Client: The target is TsaE, the bacterial tRNA threonylcarbamoyladenosine biosynthesis protein.

Target sequence: MDQSSETRSPQQTVETARAFAASIRPGDVIALSGPLGAGKTLFARGVIAALQGGLDTFQGSPTFALVQEYLTAAFPVYHFDFYRIRNARELFDIGWDEYCSGRAVCIVEWAERFPEVLPGHTRWVTFEITGDELRVIRFSQPGQRGL

Starting binder: MSPEDQRINELFIEIHQILNQIQQILVEEAMTGTPEGIERLKRFRAFKKEFREAWQAFYKRAAQ

This is the structural model for those sequences.
Amino acid sequence: MDQSSETRSPQQTVETARAFAASIRPGDVIALSGPLGAGKTLFARGVIAALQGGLDTFQGSPTFALVQEYLTAAFPVYHFDFYRIRNARELFDIGWDEYCSGRAVCIVEWAERFPEVLPGHTRWVTFEITGDELRVIRFSQPGQRGL
Amino acid sequence: MSPEDQRINELFIEIHQILNQIQQILVEEAMTGTPEGIERLKRFRAFKKEFREAWQAFYKRAAQ
């Protein structure tokens, strides 16, 4: 069953991200999809901050860095941005398969660019711009692509 | 957490941020596809894993 949230401000996006983070388990891959400015990076910040127990060390979107690692007490957390990736080989060259193995949690912006590298248990979060500060955030069921 | 433990934790975080900057440079090298670049990144990631584990052990004790 798909779930959705309508948000009317950046603060509500962060609150939605915090609520979502309570369900994250080791090994989860969270795929963020949607247009530029739809709130993907802000949502990622909210999730990461929640996983860090409120210790906000967020480094922004890793569009140029490709991957950022965050210190958390329970499991490794990685934040990817696929925007600059030209082909799937580049992801494997930087160790994508090693990052998302085992207990790590991976949060992936622009994940729809390379759905073939994502595991079957990927959780899709899809963002839609419906107004100036209005957004719809949809949470897909496990194994369902958020296209 | 004691004042000393709080300061040590802050230093771990600062060092980790510097390690992420080094990793960014190594990621760009690995993206060129050379075996040497890929291996250098792999070795650095192994070091970062050890750093994270050291921090986790420290943090678990300091937060008790």

Consultant: All the structures and binding effects we discuss are predicted by computation, not measured in a laboratory.

Client: What do N20F and I38L do to the binder?

Consultant: That design scores far below the baseline, our starting sequence, and has no reliable predicted placement. N20, in the binder's first helix, hydrogen-bonds to the backbone of target E69, which a phenylalanine side chain cannot do. I38, in its second helix, rests against target D93.

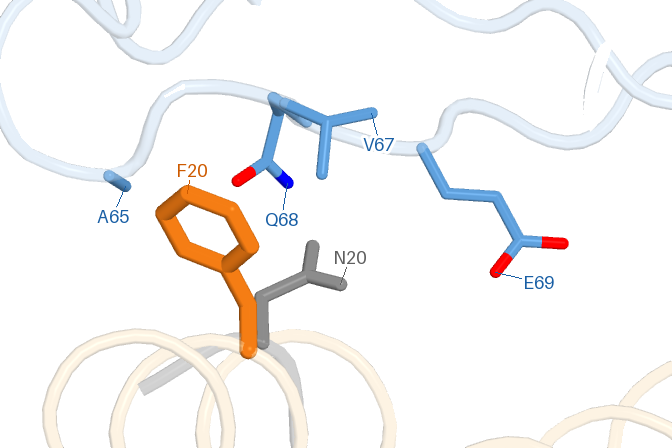
N20F beside target A65, V67, Q68 and E69, with the old side chain gray, the new one orange and target residues blue. In every panel, a dashed line is a polar contact in that particular model; some don't hold up in repeat predictions, and the text doesn't count them.

Client: And M31T with W55L?

Consultant: It falls far below the baseline, with its position uncertain. M31 lies against target L66, I85, E90 and I94, while W55 covers target L71, T72 and A73. Both replacements are smaller and may leave these surfaces poorly covered.

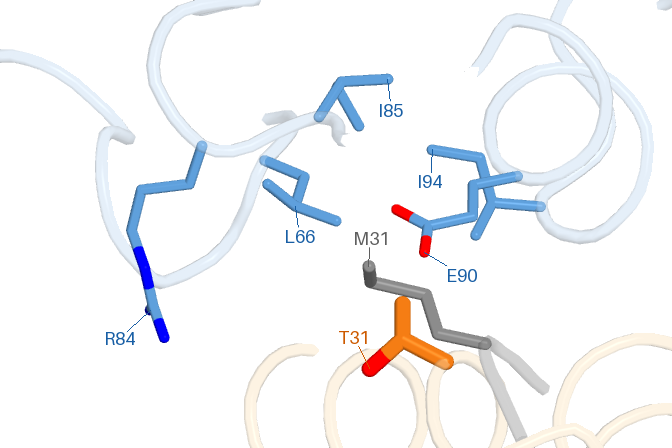
M31T near target L66, I85, E90 and I94.

Client: What about Q24F and M31H?

Consultant: The pair scores below the baseline. F24 keeps glutamine's contact with target A65 and adds F64. H31 hydrogen-bonds to target E90 and still meets L66, but loses I85 and I94. That lost nonpolar contact may outweigh the gains.

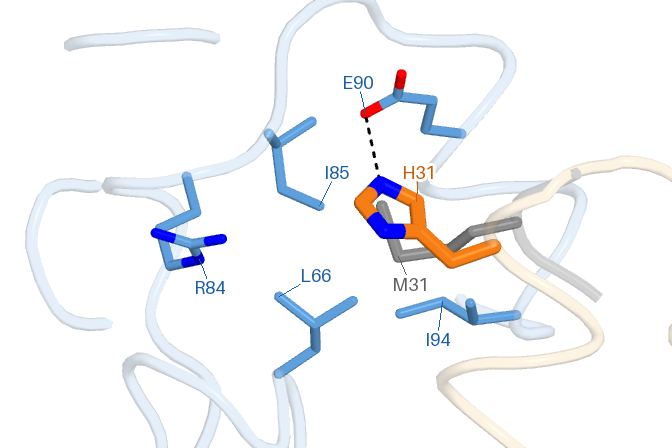
M31H among target L66, I85, E90 and I94.

Client: How do H16K and R52V fare?

Consultant: Far below the baseline, with no dependable model of the complex. H16 rests along target E69, Y70 and L71. R52 forms a salt bridge with target E69 and leans on L71 and P76. Valine has neither that charge nor that reach, a plausible cost.

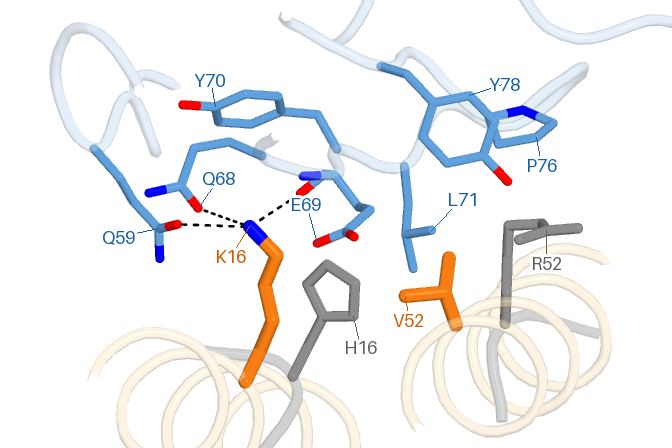
H16K and R52V around target E69, Y70, L71 and P76.

Client: Suppose we take V27K and I38H.

Consultant: The result scores far below the baseline. K27 trades valine's contact with target L66 for V67 and I94, and hydrogen-bonds to the backbone of A65 and V67. H38 gains a hydrogen bond to target D93, and binder Q23 one to target E69. These gains don't explain the drop, though burying lysine's charge could be costly.

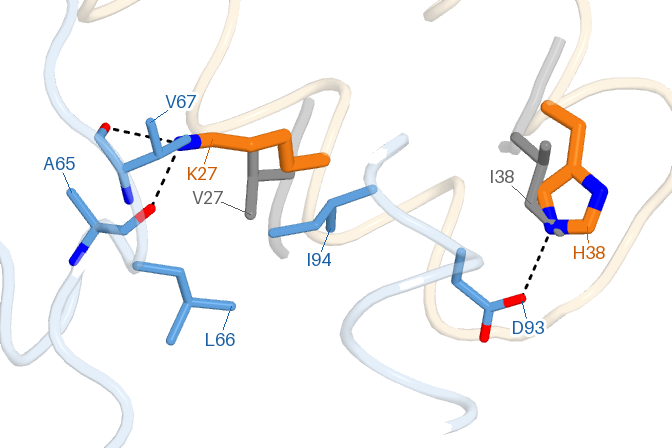
V27K and I38H with target A65, L66, V67, D93 and I94.

Client: What happens with F12D and A30K?

Consultant: This design lands far below the baseline and cannot be placed reliably. F12 only grazes target L71, as A30 does target D93 and I94, so the old contacts say little about why.

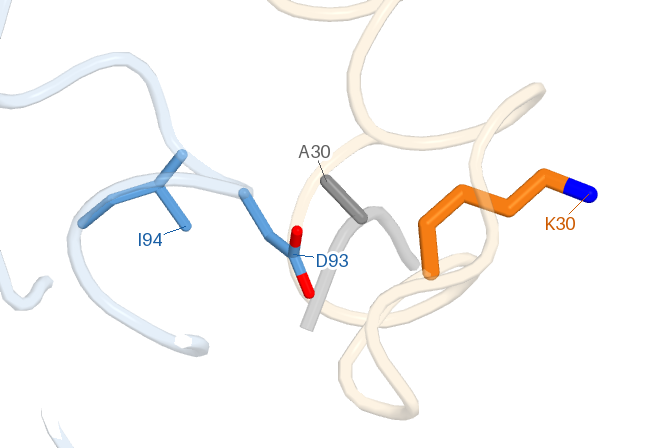
A30K laid onto the baseline's pose, near target D93 and I94.

Client: And I38H with R45M?

Consultant: They score far below the baseline. H38 stays against target D93. M45 still touches target Y99, but loses arginine's hydrogen bond to it and the salt bridge to E98. The first helix also changes its hold: Q23 gains a hydrogen bond to target V67's backbone, while I13, H16 and N20 lose contacts with target L55, Y70 and E69, respectively.

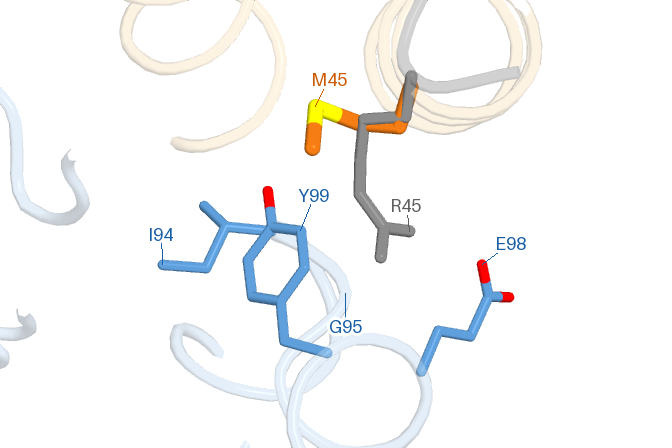
R45M facing target I94, E98 and Y99.

Client: Where do A30E and R52L come out?

Consultant: Far below the baseline, without a trustworthy placement. Glutamate at 30 would bring negative charge near target D93, and leucine cannot reproduce R52's salt bridge to target E69. Either could hurt.

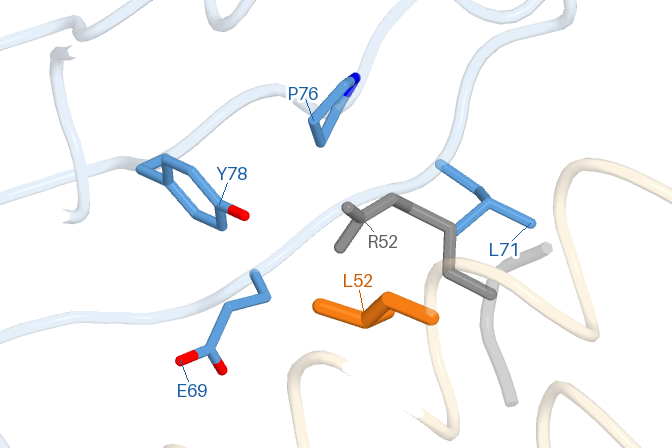
R52L near target E69, L71 and P76.

Client: What about M31E and I38V?

Consultant: The design scores far below the baseline, and the modelled arrangement is uncertain. Glutamate would replace methionine's nonpolar contact with target L66, I85 and I94 with a charge that E90 may repel. Valine shortens the side chain facing target D93.

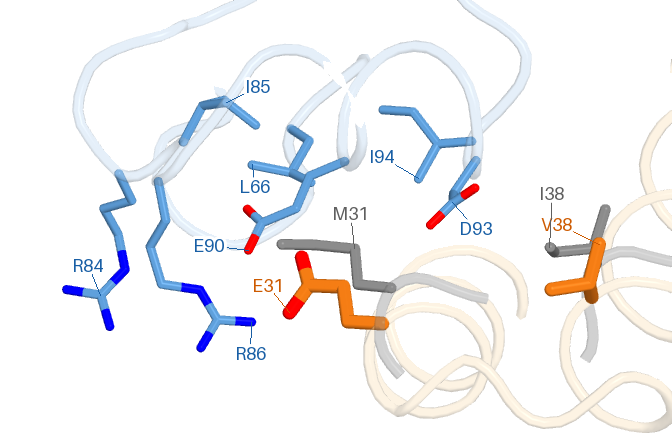
M31E and I38V by target L66, I85, E90, D93 and I94.

Client: How about I13P and Y59K?

Consultant: These put the design far below the baseline, with no convincing placement. I13 touches target L55, and proline there probably disturbs the first helix. Y59K removes the aromatic ring lying against target A73.

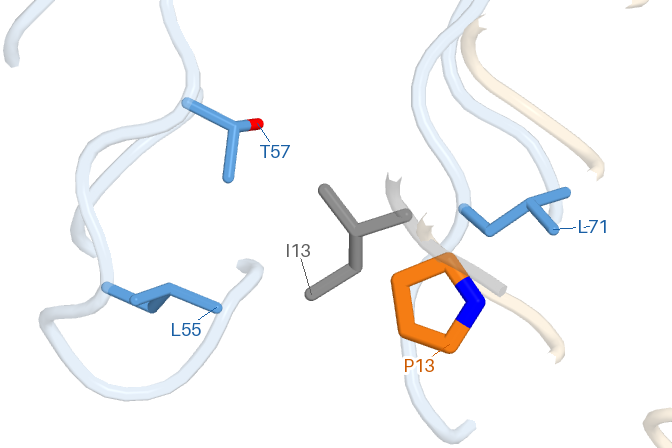
I13P near target L55, T57 and L71.

Client: And H16N with I38K?

Consultant: This design scores above the baseline. N16 keeps histidine's contact with target L71 and hydrogen-bonds to the backbone of E69, in an exposed strand. K38 still lies against target D93 but adds a salt bridge. Binder N20 gains hydrogen bonds to target Q59 and Q68, and binder Q17 now touches target Q59. Better polar pairing at both sites may explain the gain. Both substitutions carry forward into the new baseline.

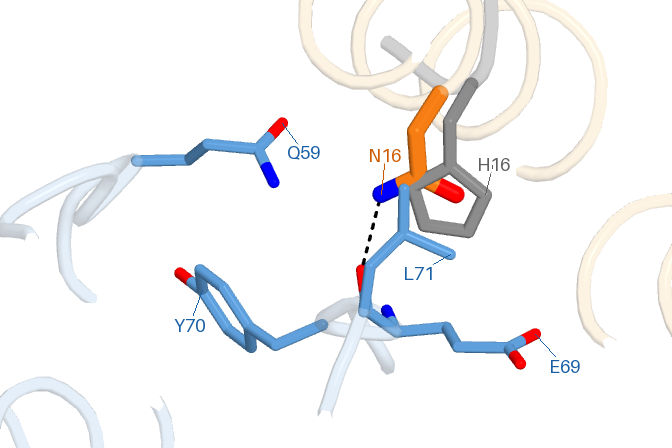
H16N alongside target Q59, E69, Y70 and L71.

Client: From there, what do N20K and R45L do?

Consultant: They score far below the new baseline, and the binder shifts. Asparagine at 20 hydrogen-bonds to target Q59, Q68 and the E69 backbone; lysine instead bonds to Q59's backbone and touches A65 and Q68. L45 meets target I94 in place of E98 and Y99, losing the salt bridge. Binder N16 also leaves target L71. The longer lysine may be a poor match for the strand.

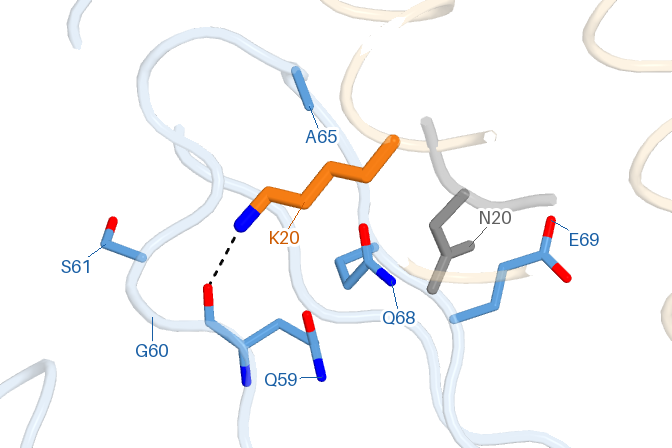
N20K among target Q59, A65, Q68 and E69.

Client: What about M31K and K48M?

Consultant: Together they score above the baseline. K31 keeps methionine's contacts with target L66, E90 and I94, presumably through its long carbon chain, and its charge may suit the acidic surroundings. M48 loses lysine's salt bridge and only brushes target E69. Binder Q23 settles against target Y99, but N20's hydrogen bond to target Q68 and E28's salt bridge to target R84 disappear. The contacts don't clearly explain the gain. Both substitutions join the baseline.

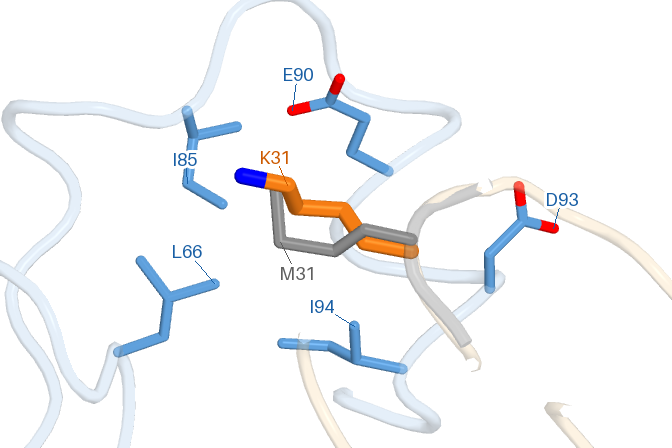
M31K beside target L66, E90, D93 and I94.

Client: And K31A with L41Y?

Consultant: That pair scores far below the updated baseline. A31 loses target L66 and hardly reaches E90 or I94. Y41 keeps leucine's contact with target I94 and hydrogen-bonds to Y99, but binder R45 loses its hydrogen bond to target I94's backbone. Alanine probably leaves a gap, and tyrosine may crowd its neighbors.

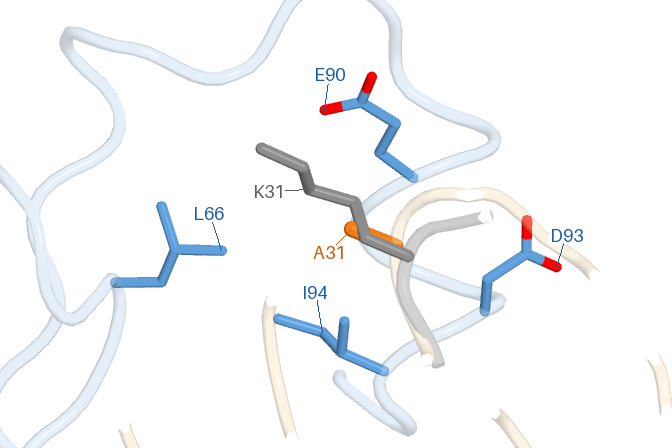
K31A opposite target L66, E90, D93 and I94.

Client: How do N20V and G33A do?

Consultant: Far below the baseline, with the placement in doubt. Valine cannot make N20's side-chain hydrogen bonds to target Q59 and the E69 backbone. G33 just skims target D93 from the binder's loop, where alanine might restrict the turn.

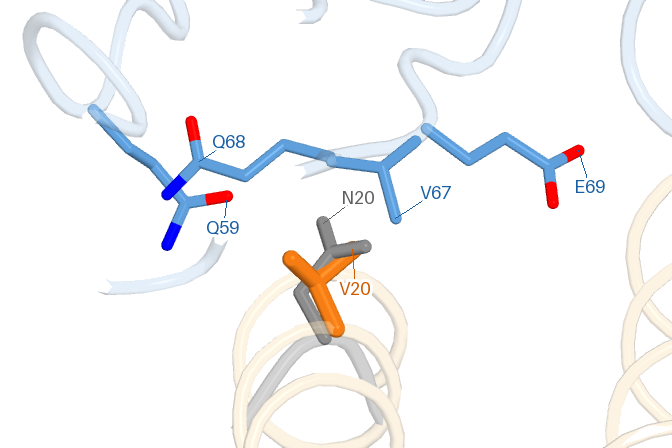
N20V laid onto the baseline's pose, near target Q59, Q68 and E69.

Client: What about Q17R with R45L?

Consultant: It scores about level with the baseline, which stays unchanged. R17 touches target Q59 as glutamine does. L45 retains target Y99 but loses the E98 salt bridge and the hydrogen bond to I94's backbone. Binder E28 regains its salt bridge to target R84, although binder K31 now sits near that like charge. So R45's polar contacts appear dispensable in this combination.

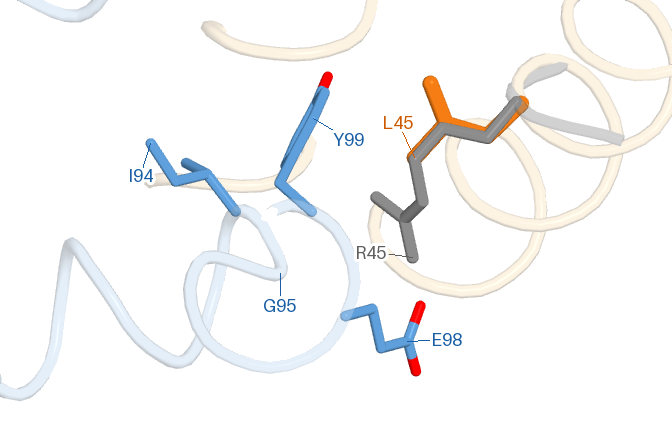
R45L with target I94, E98 and Y99.

Client: And A30L with R45L?

Consultant: This one scores far below the baseline. L45 again keeps only target Y99. L30 adds target D93 to alanine's contact with I94, while binder N20, Q23 and K31 lose contacts with target Q59, Y99 and E90, respectively. The previous design shares R45L, so either leucine crowds position 30 or Q17R compensates in that design.

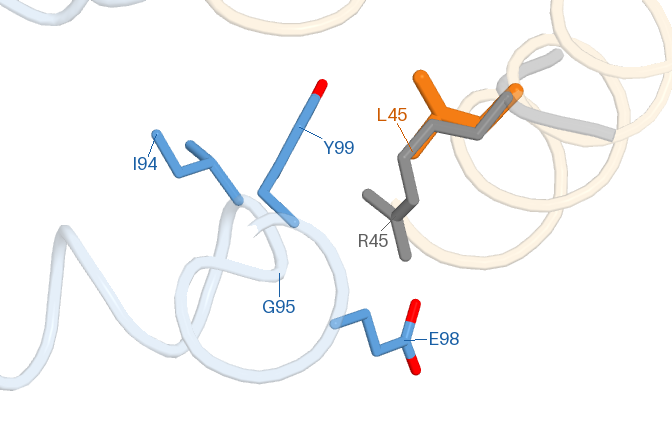
R45L near target I94, G95, E98 and Y99.

Client: What do A30P and Y59S give?

Consultant: A design far below the baseline, with no reliable position on the target. Proline may distort the helix end where A30 meets target I94, and serine offers much less surface to target A73 than tyrosine does.

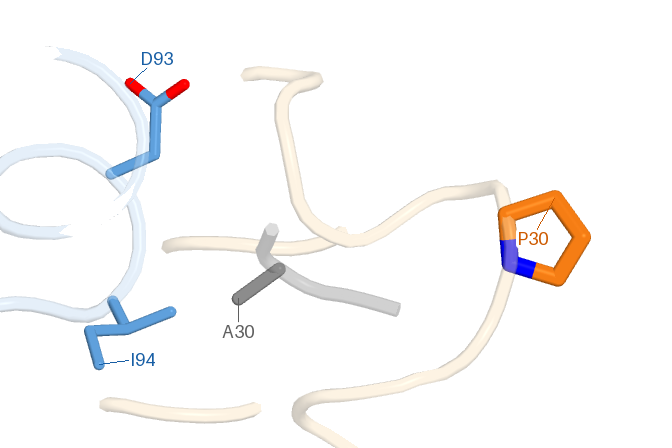
A30P laid onto the baseline's pose, by target D93 and I94.

Client: Which design is best overall?

Consultant: The one carrying H16N, M31K, I38K and K48M. It scores far above the start, and its interface is predicted with confidence.

Final binder: MSPEDQRINELFIEINQILNQIQQILVEEAKTGTPEGKERLKRFRAFMKEFREAWQAFYKRAAQ

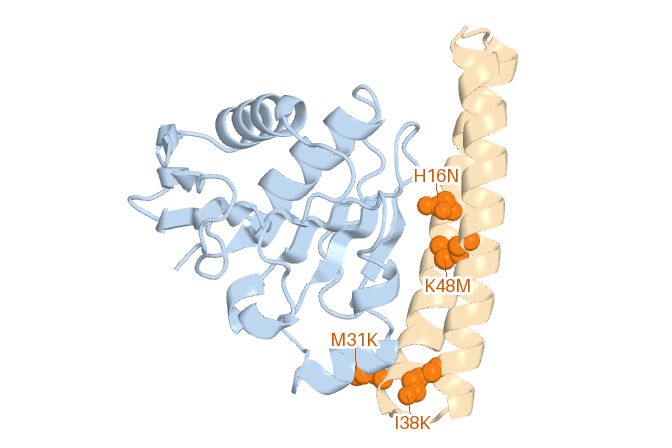
The final complex, with the target pale blue, the binder pale orange and side chains that differ from the start as orange spheres.

Client: So what does this target want from a binder?

Consultant: Substitutions come in pairs here, so individual preferences are inferences. Along the target's strand around E69, the predictions favor short hydrogen-bonding side chains at binder positions 16 and 20, asparagine at both, with arginine at 52 pairing with E69. They favor keeping the aromatic W55 and Y59 over the target's L71 to A73 loop.

Around target L66 and I94, they favor nonpolar V27 and L41, a small alanine at 30, and a long, flexible side chain at 31, with lysine in the best design. Lysine at 38 complements target D93. R45 pairs with target E98, but leucine can stand in alongside Q17R, and the salt bridge from binder position 48 appears unnecessary.

The predictions argue against acidic residues facing target E90 and D93, helix prolines, bulk at 30, short side chains at 31, and replacing N20 or R52. Extra hydrogen bonds alone do not ensure stronger predicted binding, particularly when they come with lost nonpolar contact.